The target is an ACT domain-containing protein from Actinomycetes.

Target sequence: MRSTAPCVNLRLLPESYAVCRLDPAGEHRLPAAGSGSLYCLTRTPEELSLVCVENLVPPDVEVEREWSAMVVAGPLDFSLTGILASIAGPLAEAGIPLFAVSTYDTDYVLVKSDRARDAIAVLGAAGHTIVNE

Starting sequence of the 85-residue minibinder: DNHPFEPFTPEVIQSLRKLAEEAVKKGLSEKEIEELFKKRFKNFAKDFEKENEGDEEKRRLFRENLKDDKEAFFLAFKVFIKKLQ

In silico complex, binder last:
């Protein structure tokens, strides 16, 4: 065994998520955040992006639907290194695209739902633990 | 009840790891590794059907997911191969 990358516990979230591209000029009405689900609004000079459960997707937006989300469990210290890489590396080697969101406390990793079975198998073999809910 | 990896038990994980150890020890080519996995998965599927005679729901779910499970197990198998090389 040659890998020294950290292994983490991941929790698979029950909801189906969407990644939306919104108009930065802001004519879209933003949905209210749902209780207990990931809601991530990212604004850059070039775009306004929203990650949310599918039932919150605004009308008439560019959207990529059917994402499954996993969250890294436990407290993460800012001094920890290699956590996202330890997840992304095996997925990349397996040809599984990912979308990542980092927060103050943790990381979320999203994969297309039709690749979730593959992702769970790959991450499990890499040494990570995935639990439902 | 929708468990995408119910067949991916600790026992199956250990079996895949042992198979990967065999493949690396023998210095198998990429093609030979694929064939070794296909043979083992075919035997696994036969054993699953036999061991679950009389449980038609379990056998039906297995058959419905067979292709997707095979692909997922092969990806996991390749992860083990890479870790050992």
């Amino acid at each position: 065994m040659r890998s020294t990358a950290p292994c983490v516990n991941l929790r698979l979230l029950p909801e189906s998520y969407a990644v939306c591209r919104l108009d930065p000029a802001g004519e879209h009405r933003l949905p209210a955040a749902g209780s207990g689900s990931l809601y991530c609004l990212t604004r850059t000079p070039e775009e306004l992006s929203l990650v949310c459960v599918e039932n919150l997707v605004p009308p008439d937006v560019e959207v990529e639907r059917e994402w499954s989300a996993m969250v890294v469990a436990g407290p993460l210290d800012f001094s920890l290194t290699g956590i996202l890489a330890s997840i992304a590396g095996p997925l990349a080697e397996a040809g599984i695209p990912l979308f990542a969101v980092s927060t103050y406390d943790t990381d979320y990793v999203l994969v297309k739902s039709d690749r979730a079975r593959d992702a769970i198998a790959v991450l499990g073999a890499a040494g990570h633990t995935i639990v439902n809910e | 009840d929708n468990h995408p990896f119910e067949p991916f038990t600790p026992e199956v994980i250990q079996s895949l790891r042992k198979l990967a150890e065999e493949a690396v020890k023998k210095g198998l080519s990429e093609k030979e590794i694929e064939e070794l996995f296909k043979k083992r998965f075919k035997n696994f599927a036969k054993d699953f059907e036999k061991e679950n005679e009389g449980d038609e729901e379990k056998r039906r779910l297995f058959r419905e997911n067979l292709k997707d499970d095979k692909e997922a197990f092969f990806l996991a198998f390749k992860v083990f191969i890479k870790k050992l090389q």

The site was mainly a target helix, with charged R115, R117 and D118 at one end, followed by the nonpolar or small I120, A121, V122, G124, A125 and A126. Target E93, A94, G127 and N132 lay nearby. The binder faced it mostly with helix 3 and an N-terminal loop. Below, residues numbered up to 85 are the binder's, and higher numbers are the target's.

Every structure and binding outcome here was computed, not measured.

## Mutant 1: F5M/A76L

In the starting design, loop residue F5 lay against target R117 and I120, and A76 in helix 3 against A121. The binder bearing F5M/A76L was predicted to engage the target far less tightly than the start. No reliable binding geometry emerged. Leucine may have crowded a close alanine-to-alanine fit, though F5M could also have contributed.

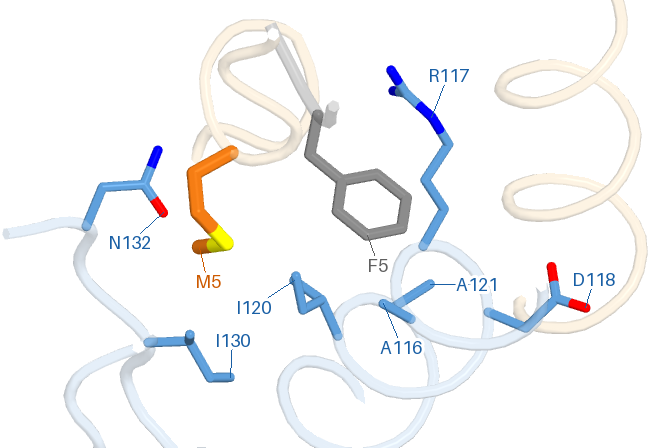
F5M near target R117, I120 and A121, with the old side chain gray, the new one orange and target residues blue. These views use one predicted model apiece and draw its polar contacts as dashes; the discussion ignores those that don't recur across predictions.

## Mutant 2: L75T/K82L

In helix 3, L75 rested on target D118 and V122, and K82 formed a salt bridge with E93. It seemed that L75T/K82L, placed in the starting design, was strongly unfavorable to predicted binding. The complex could not be modelled with confidence. Threonine offers less nonpolar surface and leucine cannot pair with a carboxylate, so either loss could have been responsible.

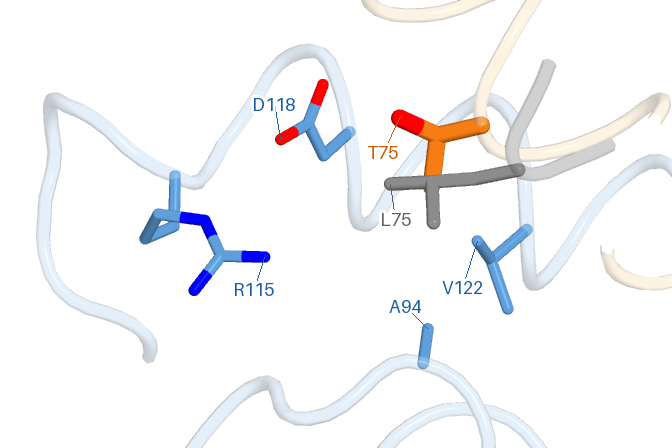
L75T near target D118 and V122.

## Mutant 3: P10F/I13F

P10 and I13, in helix 1, had no consistent contact with the target. P10F/I13F was predicted to favor complex formation, and this mutant became the running best. F13 grazed target A121, while F10 made no lasting contact. The larger ring at 13 may have extended the nonpolar face, but so light a touch did not explain the gain or separate the two mutations.

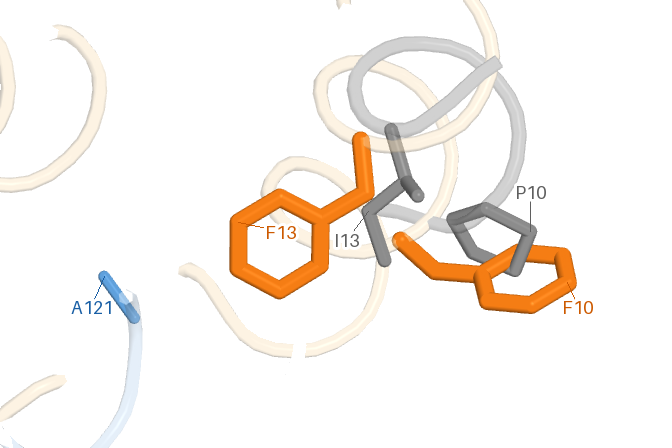
P10F/I13F with target A121.

## Mutant 4: E71L/F80L

In helix 3, E71 brushed target D118 and F80 lay against A125. With E71L/F80L, the binder was expected to bind less tightly than the running best. L71 met D118 and L80 still reached A125, but N65, D68 and A72 lost contacts with R117, including the N65 hydrogen bond. Leucine offers a carboxylate no polar partner, and the smaller residue at 80 may have changed how the helix sat.

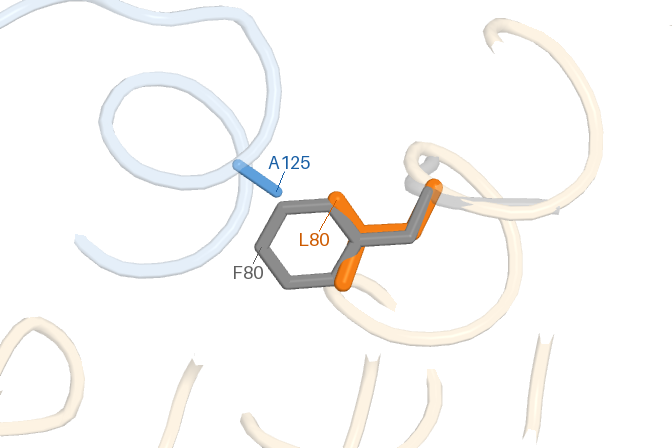
F80L beside target A125.

## Mutant 5: E71H

This mutation changed only E71, the acid at the fringe of target D118. The binder bearing E71H was predicted to engage the target more tightly than the running best, and replaced it. H71 hydrogen-bonded to D118. Exchanging a like charge for a hydrogen-bond donor probably turned a mild repulsion into an attraction.

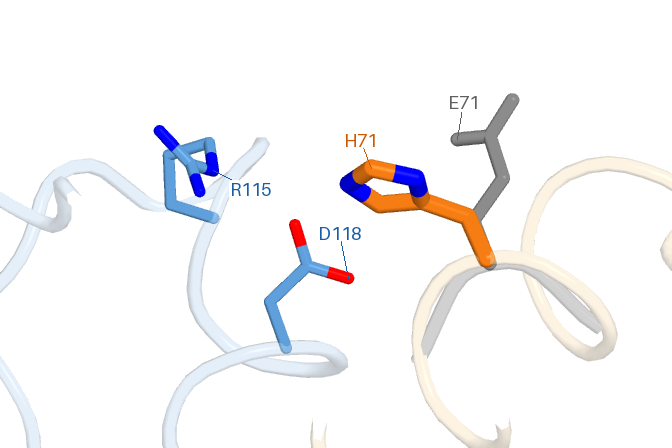
E71H near target R115 and D118.

## Mutant 6: D68E/F80A

D68 in helix 3 lay against target R117, and F80 covered A125. In the running best, D68E/F80A appeared unfavorable to modelled binding. E68 made a salt bridge with R117, which F5 also contacted, but A80 only skimmed A125. The K83 hydrogen bond moved from the backbone of A125 to that of A126. Losing the ring's nonpolar cover probably outweighed any benefit from the new ion pair.

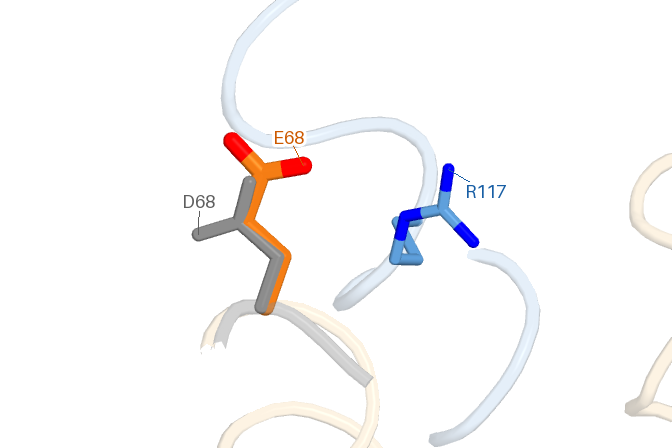
D68E beside target R117.

## Mutant 7: F5L/K83R

By now F5 had no persistent target contact, while K83 in helix 3 hydrogen-bonded to the backbone of target A125. F5L/K83R likely left predicted complex formation about unchanged, and was not kept. L5 reached R117 and A121, and R83 leaned on A126 in place of the hydrogen bond. F8 lost R117 and A121, and K82 no longer lay against E93. The loop seemed to trade one nonpolar contact for another.

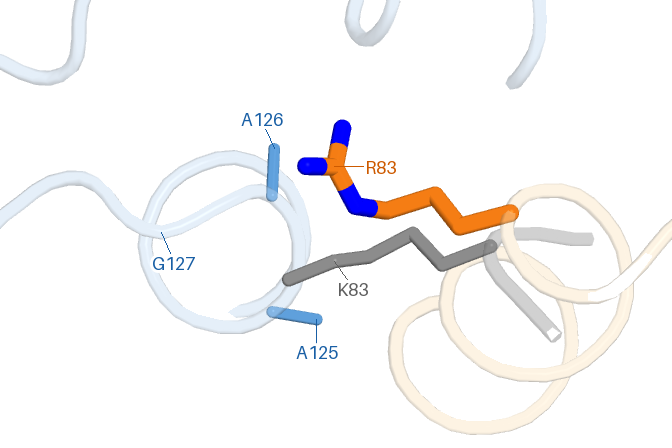
K83R near target A125, A126 and G127.

## Mutant 8: F13D

In the running best, F13 of helix 1 spread across target A121, G124 and A125. With F13D, the binder was expected to bind less tightly. D13 held no contact with the target, and F8 lost R117, although F5 gained A121. Alanine and glycine leave a flat patch that probably suits a ring far better than a short, charged side chain.

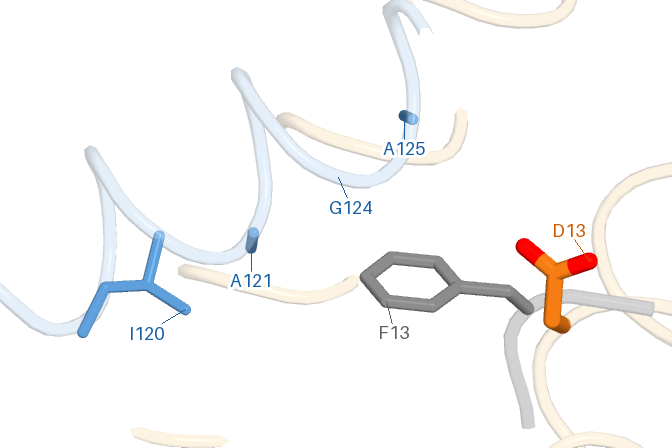
F13D near target A121, G124 and A125.

## Mutant 9: A72E/L75E

In helix 3, A72 sat against target R117, and L75 against D118 and V122. The binder bearing A72E/L75E was predicted to engage the target much less tightly than the running best. The prediction settled on no dependable arrangement. E75 would have brought negative charge beside D118 and removed nonpolar cover from V122, while E72 may have been too large despite complementing the arginine's charge.

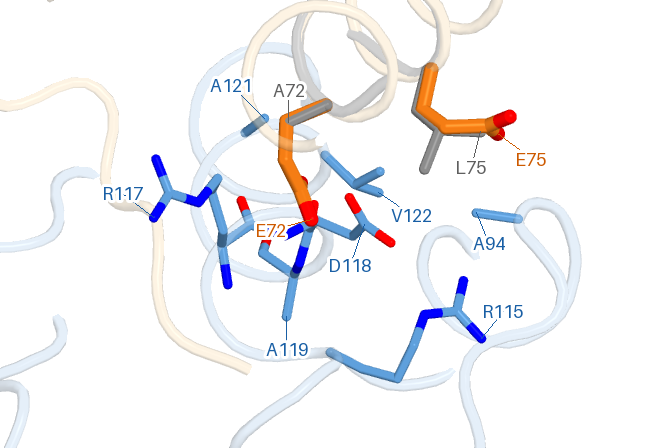
A72E/L75E laid onto the earlier design's pose, near target R117, D118, A121 and V122.

## Mutant 10: D68W/V79I

D68 bordered target R117, and V79 in helix 3 nestled among V122, A125 and A126. D68W/V79I seemed strongly unfavorable to predicted binding. W68 only grazed R117 and D118, and I79 kept V122 and A125 but lost A126. Tryptophan removed an acid near the arginine, and isoleucine may have overfilled a snug site; their shares of the loss were unclear.

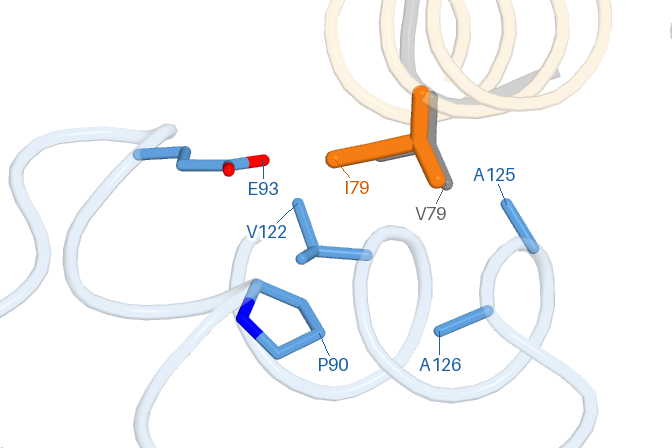
V79I near target V122, A125 and A126.

## Mutant 11: D69E

D69 in helix 3 formed a salt bridge with target R117. D69E was predicted to leave complex formation essentially unaffected, and was not carried forward. E69 kept the bridge and also lay along R117, while F8 lost its contact with that residue. The charge probably mattered more than the side chain's length.

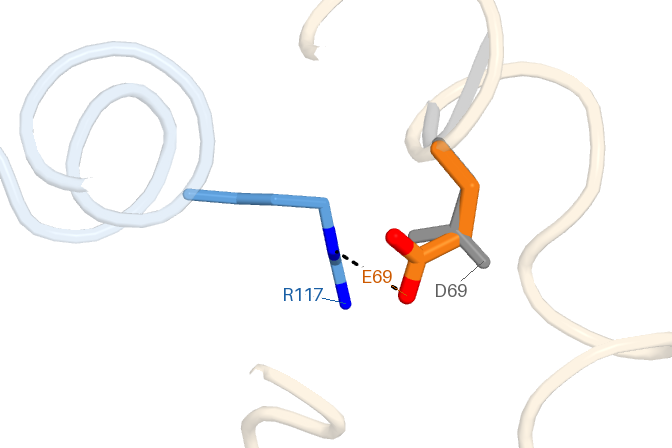
D69E beside target R117.

## Mutant 12: H71G

H71 supplied the hydrogen bond to target D118. With H71G, the binder was expected to bind far less tightly. G71 scarcely reached D118, and the contacts around R117 rearranged: the D69 salt bridge and F8 contact disappeared, while E64 formed a bridge instead. The earlier glutamate had been tolerated without that hydrogen bond, so glycine may also have loosened helix 3.

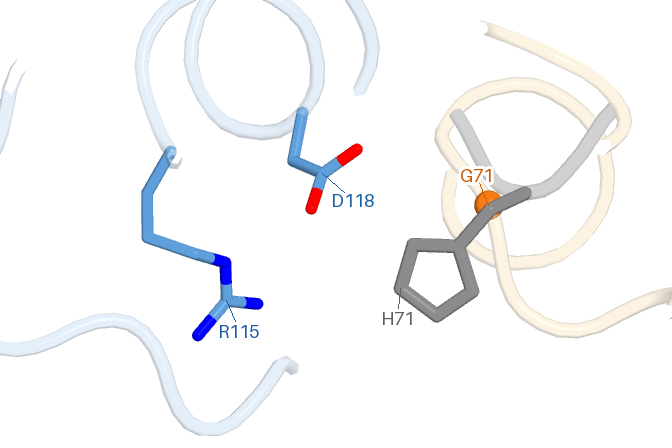
H71G near target R115 and D118.

## Mutant 13: A76F/V79I

A76 faced target A121, and V79 touched V122, A125 and A126. The binder bearing A76F/V79I was predicted to engage the target far less tightly than the running best. F76 reached A121, G124 and A125, I79 again lost A126, and the binder shifted. F8 left R117 and A121, F13 exchanged G124 for I120, and F5 met A116 and R117. Added bulk probably displaced the helix, in line with the earlier mutants enlarged at 76 or 79, though neither position was changed alone.

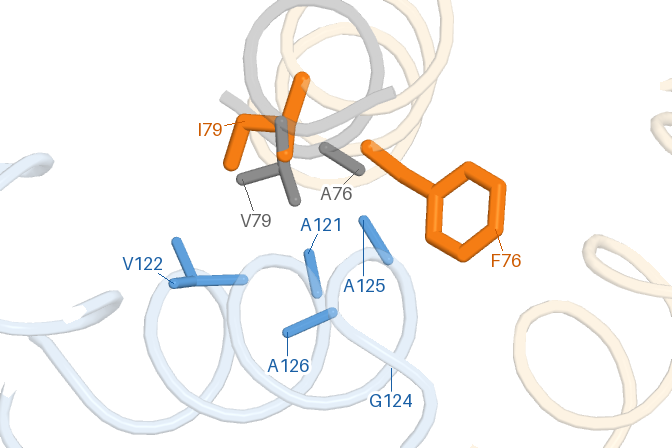
A76F/V79I near target A121, V122, G124, A125 and A126.

## Mutant 14: F8Y/A72R

Loop residue F8 lay across target R117, I120 and A121, and A72 adjoined R117. Placed in the running best, F8Y/A72R appeared unfavorable to modelled binding. Y8 lost regular contact, and R72 touched R117, D118 and A121, bringing its positive charge close to R117. N65 lost R117 and A76 lost A121, despite new contacts from N2 to N132 (a backbone hydrogen bond), P4 to I130 and F5 to A121. Charge repulsion and a hydroxyl on a nonpolar patch were both plausible causes.

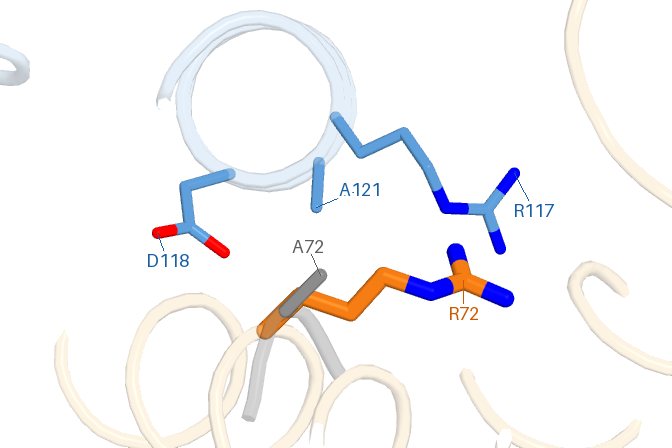
A72R near target R117, D118 and A121.

## Mutant 15: D68E

D68, lying against target R117, was this time changed alone. D68E likely made little difference to predicted complex formation, and was not retained. E68 kept the contact and added a salt bridge, perhaps redundant because D69 already paired with R117. This pointed to F80A as the main cost in mutant 6.

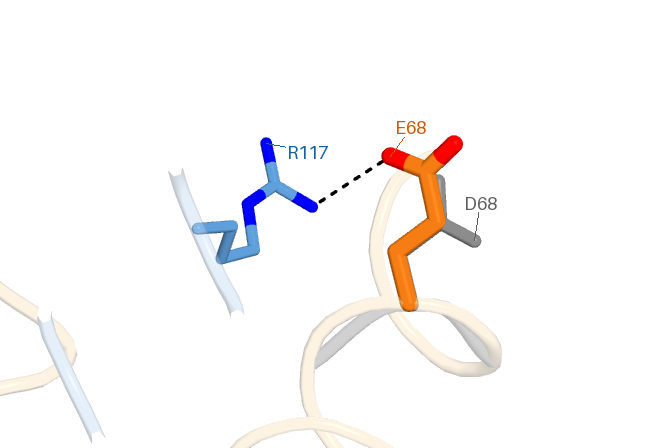
D68E with target R117.

## Mutant 16: F8Y/L75Y

F8 covered target R117, I120 and A121, and L75 touched D118 and V122. With F8Y/L75Y, the binder was expected to bind much less tightly. No trustworthy bound structure was obtained. Smaller, charged and aromatic replacements of L75 had now all accompanied this result, suggesting a need for leucine's shape and nonpolar character, although each came with another mutation.

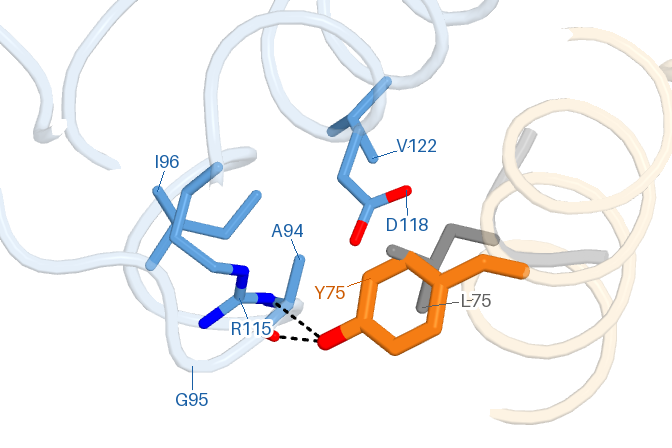
L75Y near target A94, D118 and V122.

## The final design

The best design overall was mutant 5, carrying P10F/I13F/E71H. It had a confidently modelled interface and was predicted to bind far better than the start.

Final sequence: DNHPFEPFTFEVFQSLRKLAEEAVKKGLSEKEIEELFKKRFKNFAKDFEKENEGDEEKRRLFRENLKDDKHAFFLAFKVFIKKLQ

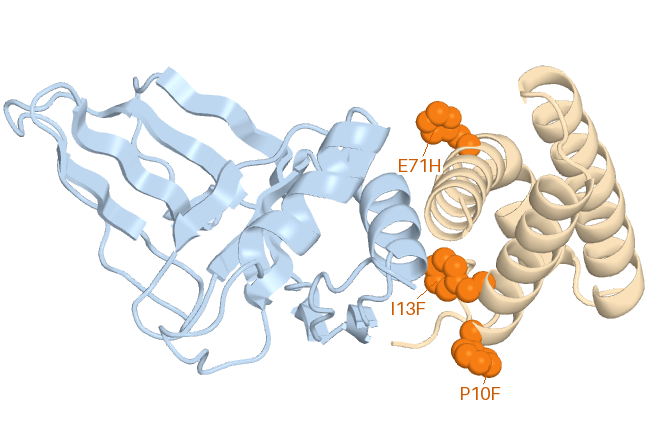
The final complex, with the target pale blue, the binder pale orange and side chains differing from the start as orange spheres.

The predictions favored a close nonpolar fit along the target helix: F8 over I120 and A121, F13 over A121, G124 and A125, L75 against V122, a small A76 opposite A121, V79 among V122, A125 and A126, and F80 over A125. Support was most direct for F13 and F80; the rest came from paired mutations.

At the charged end, the predictions favored histidine at 71 to hydrogen-bond with target D118. R117 was held by the N65 hydrogen bond, a small A72 and acids at 68 and 69, where aspartate or glutamate served about equally. At the other end, K82 paired with E93 and K83 bonded to the A125 backbone, though neither was tested alone.

The predictions argued against glycine at 71, aspartate at 13 and shrinking F80. Less certainly, they disfavored extra bulk at 72, 76 or 79, replacing L75, tyrosine at 8, tryptophan at 68, and like charges beside target R117 or D118.